The surface this nanobody covers is a mostly helical patch, where hydrophobic side chains lie among glutamates and arginines, with a loop along one edge. It belongs to an antibiotic biosynthesis monooxygenase from an Actinomycetota bacterium.

Here is the target: MIVEHALFTIRAGSEADFEAAFEQARLVIATSQGFGSLNLSRCIETPEQYLLLVEWDTLEDHTVGFRESELFVEWRRILSPYFDSLPEVTHFTPLTRS

And here is the starting nanobody: QVQLQESGGGSVQAGGSLTLSCAASGYIHRSLFFGWFRQAPGKENEGVAAILLKRGMFTYADSVKGRFTISRDNAKDTVYLRMNSLKPEDTAIYYCASFLRESTEFDPFDYWGQGTQVTVSS

Here is the predicted structure of the unmutated complex.
Amino acid sequence: MIVEHALFTIRAGSEADFEAAFEQARLVIATSQGFGSLNLSRCIETPEQYLLLVEWDTLEDHTVGFRESELFVEWRRILSPYFDSLPEVTHFTPLTRS
Amino acid sequence: QVQLQESGGGSVQAGGSLTLSCAASGYIHRSLFFGWFRQAPGKENEGVAAILLKRGMFTYADSVKGRFTISRDNAKDTVYLRMNSLKPEDTAIYYCASFLRESTEFDPFDYWGQGTQVTVSS
Repeated sequence: MIVEHALFTIRAGSEADFEAAFEQARLVIATSQGFGSLNLSRCIETPEQYLLLVEWDTLEDHTVGFRESELFVEWRRILSPYFDSLPEVTHFTPLTRS
Repeated sequence: QVQLQESGGGSVQAGGSLTLSCAASGYIHRSLFFGWFRQAPGKENEGVAAILLKRGMFTYADSVKGRFTISRDNAKDTVYLRMNSLKPEDTAIYYCASFLRESTEFDPFDYWGQGTQVTVSS
């Protein structure tokens, strides 16, 4: 199990519309093979920034399975209008869990 | 750099058809997918149609399903949007966009054209 860390920067004034669009986008990613869970959080200090954390069974479930699928095209069709810049994505191996 | 040039916009009566073209140049093989987006007066930008270049998979907004068709010509590095049964609600500036494979350190960017106006009169 790995964690995808995605940082979104949203165009100023589009935050509420982005959050509404995300409710549809989350249904898309949730059907991807190896998807575990997700959590979307809004940055307190920089309210146009959002942190997405996604649990995947394997790295390739995200980087190949999801990223090279029709689901990713639909994900980006829904969300790309709101991005001020390209999402910054990294991946983590969890070391501790509460 | 990827450069995108839209063409094919114009004015048409409701029920008519237009085909938009998006000519791409530069580093086109680095693109993961292309999308058509539109912005009507006073509205948010909306993703209308997209195509995954590697596998030829397509998606559409519900508002255009069955009326619009996205396609590509790999030999010409050109993506098309065939728009049939046009409605006044389809009036907007239409943009094509190219999206690179996402990478954490290698700076893939969205590339956008300048837009082409489509006007559908009743």

Nothing here was measured: the structures were predicted, and each mutation's effect was inferred from how the model judged the interface. Numbering runs sequentially along each chain, without an antibody scheme. Every candidate was made by mutating the template, meaning the best binder so far.

The first candidate was Phe33Leu + Asp107Arg. Phe33, in CDR1, rested against the target's Val73 and Arg76, while Asp107, in CDR3, had no lasting contact. What the pair produced was weaker predicted binding. The model could not place this binder with confidence, so there were no new contacts to interpret.

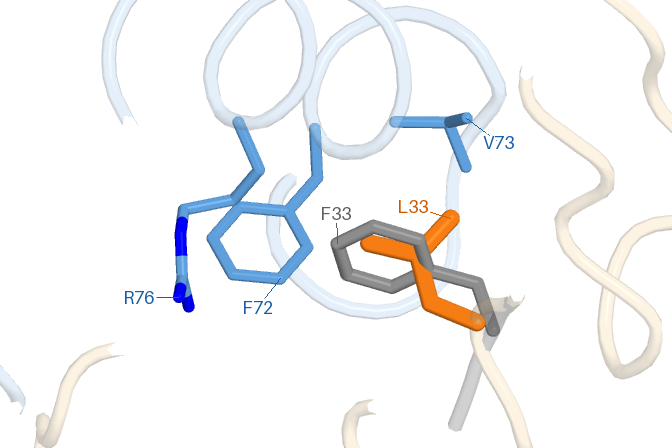
Phe33Leu is overlaid on the template's pose near target Phe72, Val73 and Arg76, with the old side chain gray, the new one orange and the target blue. Throughout, dashed lines are the polar contacts of just the one model drawn; a bond that most other predictions lack is treated as absent in the text.

Phe33Asp + Phe109Leu changed the same ring, along with a CDR3 residue that grazed the target's Leu86. There was reason to expect weaker binding from this pair. No reliable pose emerged, though a short, charged aspartate would plausibly be a poor partner for the target's Val73.

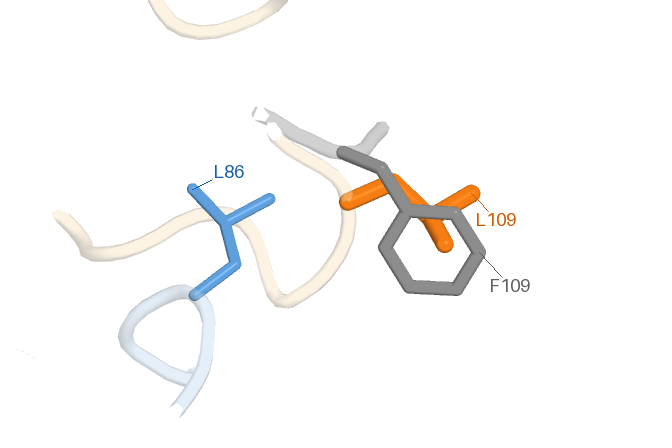
Phe109Leu is overlaid on the template's pose beside target Leu86.

Leu32Phe + Phe33Leu swapped two CDR1 neighbors, Leu32 lying on the target's Phe72 and Phe33 on its Val73 and Arg76. If you made this swap, predicted binding went down. The placement was uncertain, but a ring at 32 apparently could not stand in for one at 33.

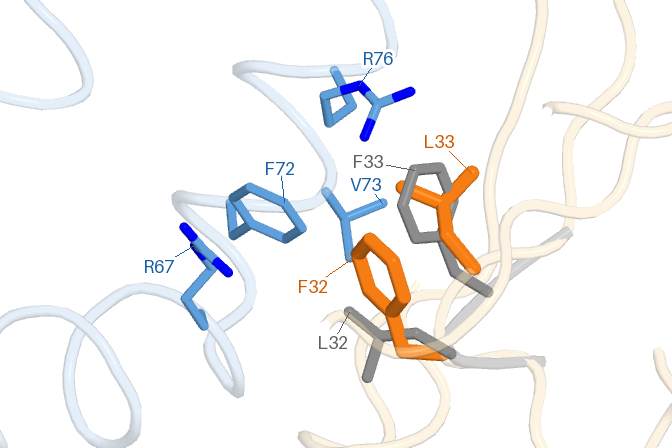
Leu32Phe + Phe33Leu is overlaid on the template's pose near target Arg67, Phe72, Val73 and Arg76.

Phe58Leu trimmed a CDR2 residue that had no stable hold on the target. Predicted binding afterward was worse than the template's. With no dependable pose and no obvious contact to lose, the result went unexplained.

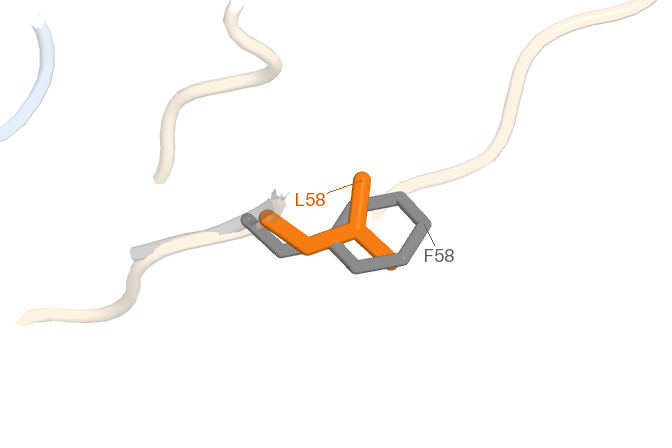
Phe58Leu is overlaid on the template's pose, with no target residue near enough to draw.

Leu32Asp + Leu52Phe replaced the leucine on the target's Phe72 and a CDR2 leucine on its Val73. Applied to this binder, the pair was predicted to be detrimental. The model settled on no convincing arrangement; either a charge beside an aromatic ring or extra bulk against the valine could have been responsible.

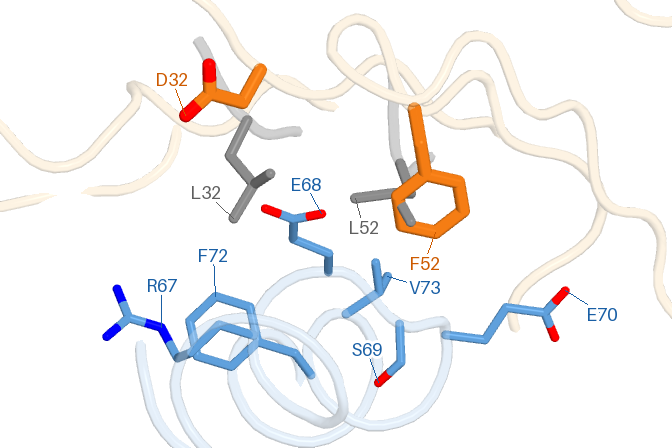
Leu32Asp + Leu52Phe is shown with target residues including Arg67, Glu68, Phe72 and Val73.

Leu32Ile + Phe33Leu + Glu102Leu altered the CDR1 pair covering the target's Phe72, Val73 and Arg76, plus a CDR3 glutamate with no regular partner. The model reported impaired binding. It offered no trustworthy pose, but keeping the CDR1 pair hydrophobic seemed insufficient in this combination.

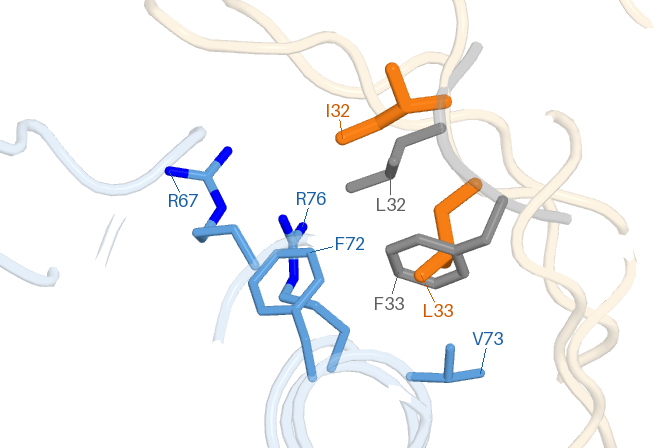
Leu32Ile + Phe33Leu is shown with target Arg67, Phe72, Val73 and Arg76.

Phe99Glu + Phe109Glu + Asp110Leu rearranged the charges of CDR3. Phe99 had leaned on the target's Ser80, Phe109 had brushed its Leu86, and Asp110 had made no lasting contact. What these mutations produced was far tighter predicted binding, and this candidate became the template.

Glu99 now formed a salt bridge with the target's Arg76, and both it and Leu110 lay against the target's Leu86, which Glu109 only skimmed. Elsewhere, the binder's Leu52 and Arg55 reached the target's Glu68, while Leu32 let go of the target's Phe72. The likely gain came from giving an arginine an opposite charge and a leucine a hydrophobic neighbor, although no mutation was tested alone.

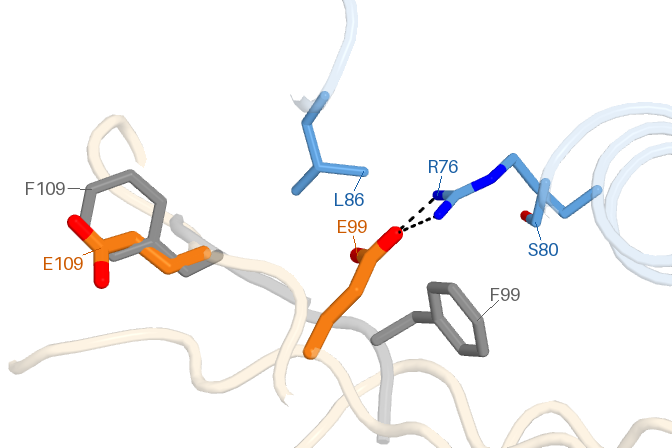
Phe99Glu + Phe109Glu is shown with target Arg76, Ser80 and Leu86.

Next, Asp107Arg by itself reversed a CDR3 charge that still had no steady partner on the target. There was reason to expect much weaker binding. The arginine found no partner either, but the pose shifted and the binder's Leu52 left the target's Val73. The effect was probably indirect, through loop shape or overall charge.

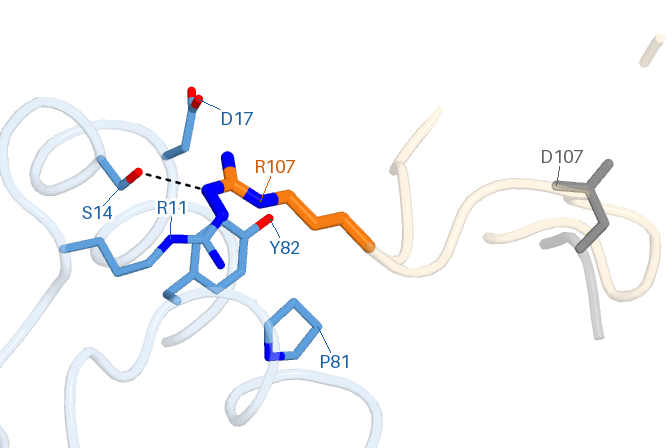
Asp107Arg is shown with the template overlaid on the new pose, near target Arg11, Ser14, Asp17, Pro81 and Tyr82.

Leu52Gln + Thr59Pro + Glu99Asp spanned CDR2 and CDR3. Leu52 touched the target's Glu68 and Val73; Thr59 sat on its Glu70, Val73 and Glu74, hydrogen bonding to the last; and Glu99 engaged its Arg76 and Leu86. If you made all three mutations, predicted binding fell sharply, leaving no credible pose. Each was a suspect: glutamine adds polarity, proline removes a hydroxyl and constrains the backbone, and aspartate shortens the reach of the charge.

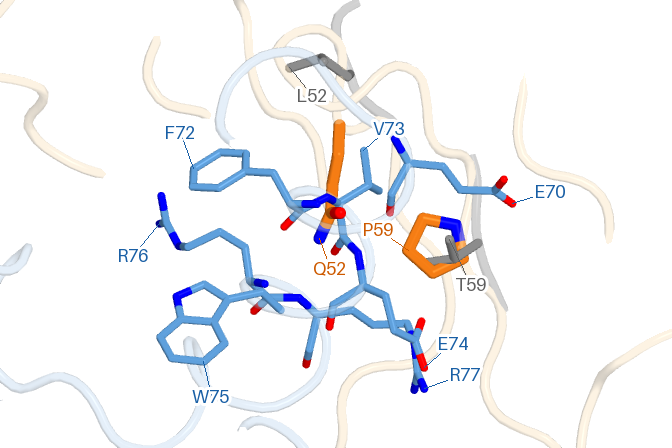
Leu52Gln + Thr59Pro is overlaid on the template's pose near target residues including Glu70, Val73 and Glu74.

Phe33Tyr + Glu99Pro + Pro108Thr changed the ring on the target's Arg76, the glutamate paired with that arginine, and a CDR3 proline on the target's Leu86. Modelled binding afterward was far worse than the template's. The complex could not be placed securely. Proline cannot form a salt bridge, which may have mattered, but the other mutations could have contributed.

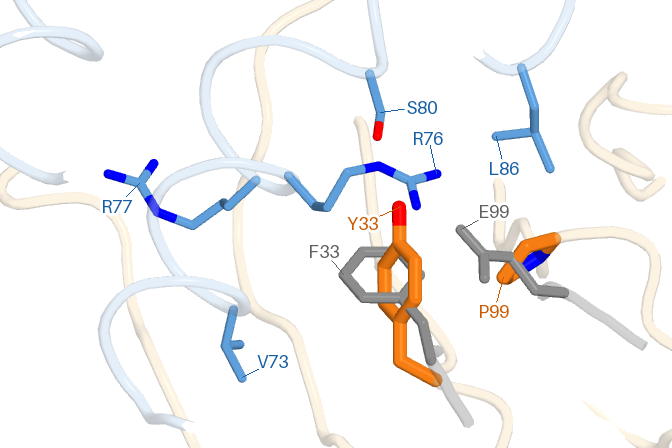
Phe33Tyr + Glu99Pro is overlaid on the template's pose near target Val73, Arg76, Arg77, Ser80 and Leu86.

Phe58Leu then came up on this template, where Phe58 lightly touched the target's Glu70 and Val73. Applied here, it was predicted to be beneficial, and it was carried forward. Leu58 made the same glancing contacts, and the binder's Arg101 drew near the target's Arg67, hardly an attraction, so the contacts did not explain the gain. Notice that the same mutation had hurt the starting design: its effect depended on the surrounding sequence.

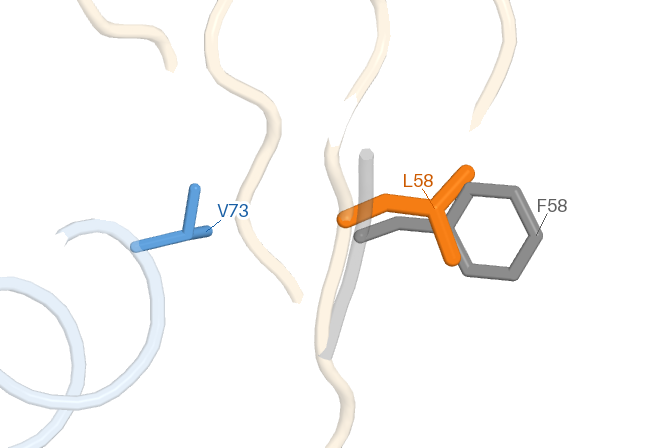
Phe58Leu is shown beside target Val73.

Leu32Phe + Thr104Arg changed residues in CDR1 and CDR3, neither of which now touched the target consistently. The model reported improved binding, and both mutations entered the template. Phe32 settled against the target's Arg67 and Phe72, while Arg104 found no lasting partner. The larger ring probably closed a gap, offering a flat face suited to both arginine and phenylalanine, though its share was never isolated. Unlike in the earlier swap, Phe33 remained beside it.

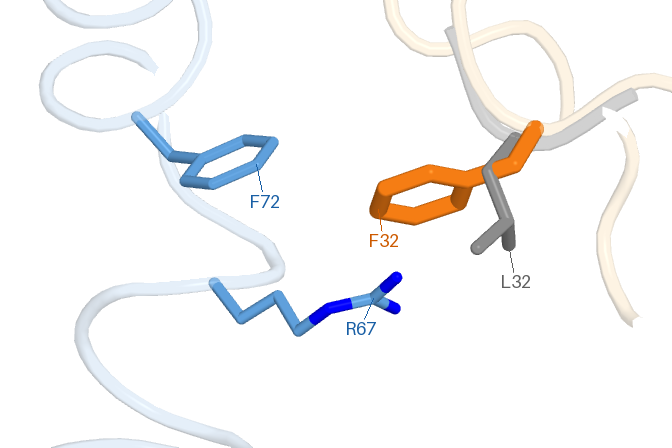
Leu32Phe is shown with target Arg67 and Phe72.

Asp107Arg was tried on the updated template, where the aspartate again lacked a stable target contact. What it produced was weaker predicted binding. Arg107 engaged nothing steadily, and its neighbor Pro108 lost a backbone-to-backbone hydrogen bond with the target's Leu86. That suggested the aspartate helped position CDR3.

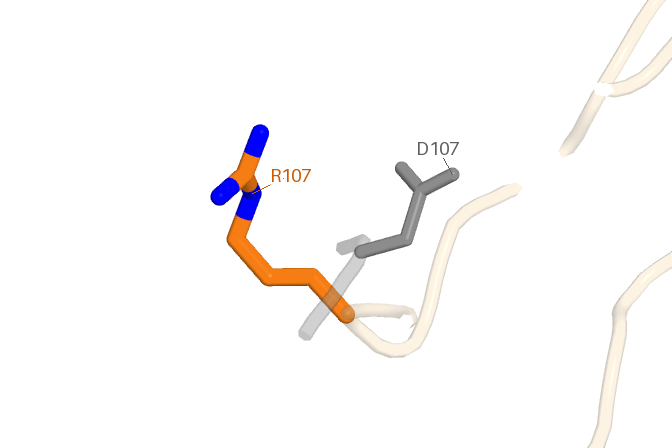
Asp107Arg is shown with no target residue near enough to draw.

In Arg55Ser + Pro108Asp + Leu110Val, the original CDR2 arginine formed a salt bridge with the target's Glu68, while Pro108 and Leu110 held its Leu86 by hydrogen bond and packing, respectively. There was reason to expect much weaker binding. Ser55 fell out of contact, whereas Asp108 kept the backbone bond and Val110 met the target's Phe83 and Leu86. The lost salt bridge was therefore the likeliest cause, though the CDR3 mutations could not be cleared.

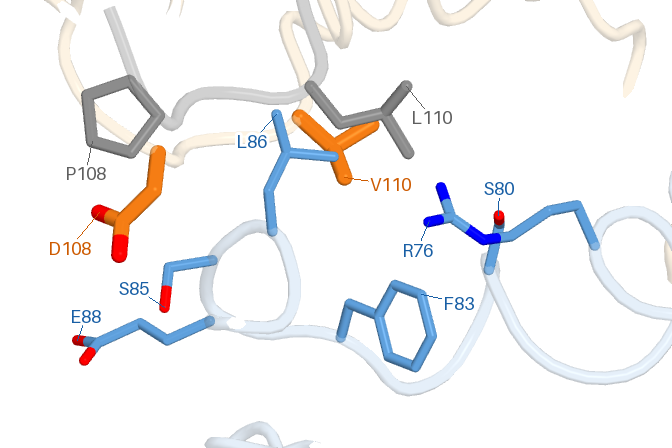
Pro108Asp + Leu110Val is shown with target residues including Phe83, Ser85, Leu86 and Glu88.

His29Asp + Phe33Leu changed a CDR1 histidine without a regular contact and the ring lying on the target's Arg76. Predicted binding afterward was worse than the template's. Leu33 touched the target's Val73 and Arg76, but the binder's Leu52 came away from the target's Phe72 and Val73. Perhaps the ring had supported that neighboring packing, although the new charge at 29 might also have mattered.

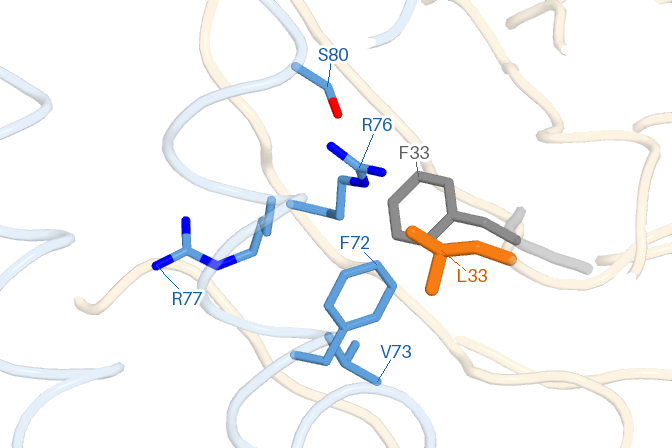
Phe33Leu is shown with target Phe72, Val73, Arg76, Arg77 and Ser80.

Met57Ser + Asp107Arg replaced a CDR2 methionine resting on the target's Ser69, together with the unpartnered CDR3 aspartate. If you made both mutations, predicted binding went down. Ser57 only skimmed the target's Glu68, Ser69, Glu70 and Val73, Arg107 remained unengaged, and Pro108 again lost its bond to the target's Leu86. Since Asp107Arg alone had done similar harm, the serine's effect was unclear.

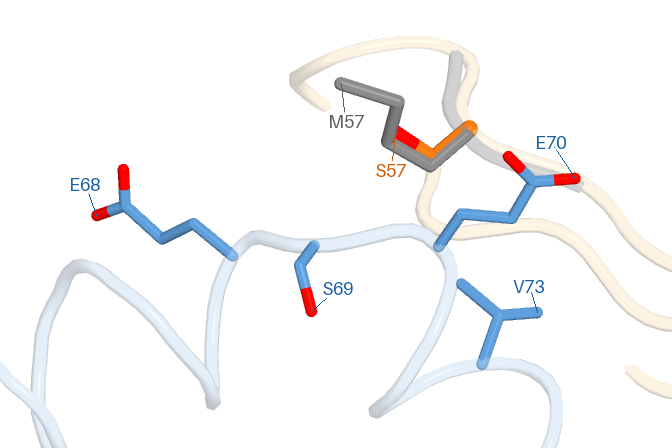
Met57Ser is shown with target Glu68, Ser69, Glu70 and Val73.

The best design overall carried Leu32Phe + Phe58Leu + Phe99Glu + Thr104Arg + Phe109Glu + Asp110Leu, and was predicted to bind far better than the start.

Here is its sequence: QVQLQESGGGSVQAGGSLTLSCAASGYIHRSFFFGWFRQAPGKENEGVAAILLKRGMLTYADSVKGRFTISRDNAKDTVYLRMNSLKPEDTAIYYCASELRESREFDPELYWGQGTQVTVSS

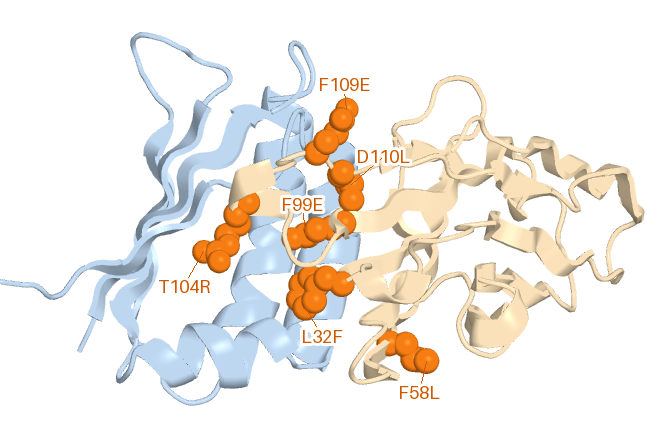
The whole final complex is shown with the target pale blue, the binder pale orange and the side chains that differ from the start as orange spheres.

So what did this target want? The predictions favored long, oppositely charged partners for its charges: glutamate at binder position 99 for the target's Arg67 and Arg76, and arginine at 55 for its Glu68. They favored phenylalanines at 32 and 33 against the target's Arg67, Phe72 and Arg76, leucine at 52 over its Phe72 and Val73, and leucine at 110 on its Leu86. Leucine at 58 helped only once CDR3 had changed. The favored design also kept hydrogen bonds from Thr59 to the target's Glu74 and from Pro108 to its Leu86, while framework Phe37 and Asn45, never varied, covered its Pro81.

The clearest thing to avoid was arginine at binder position 107, predicted to weaken binding without steadily touching the target. With less certainty, because those mutations came in groups, the predictions also argued against replacing the binder's Phe33, or shortening or removing its charged side chains at 55 and 99.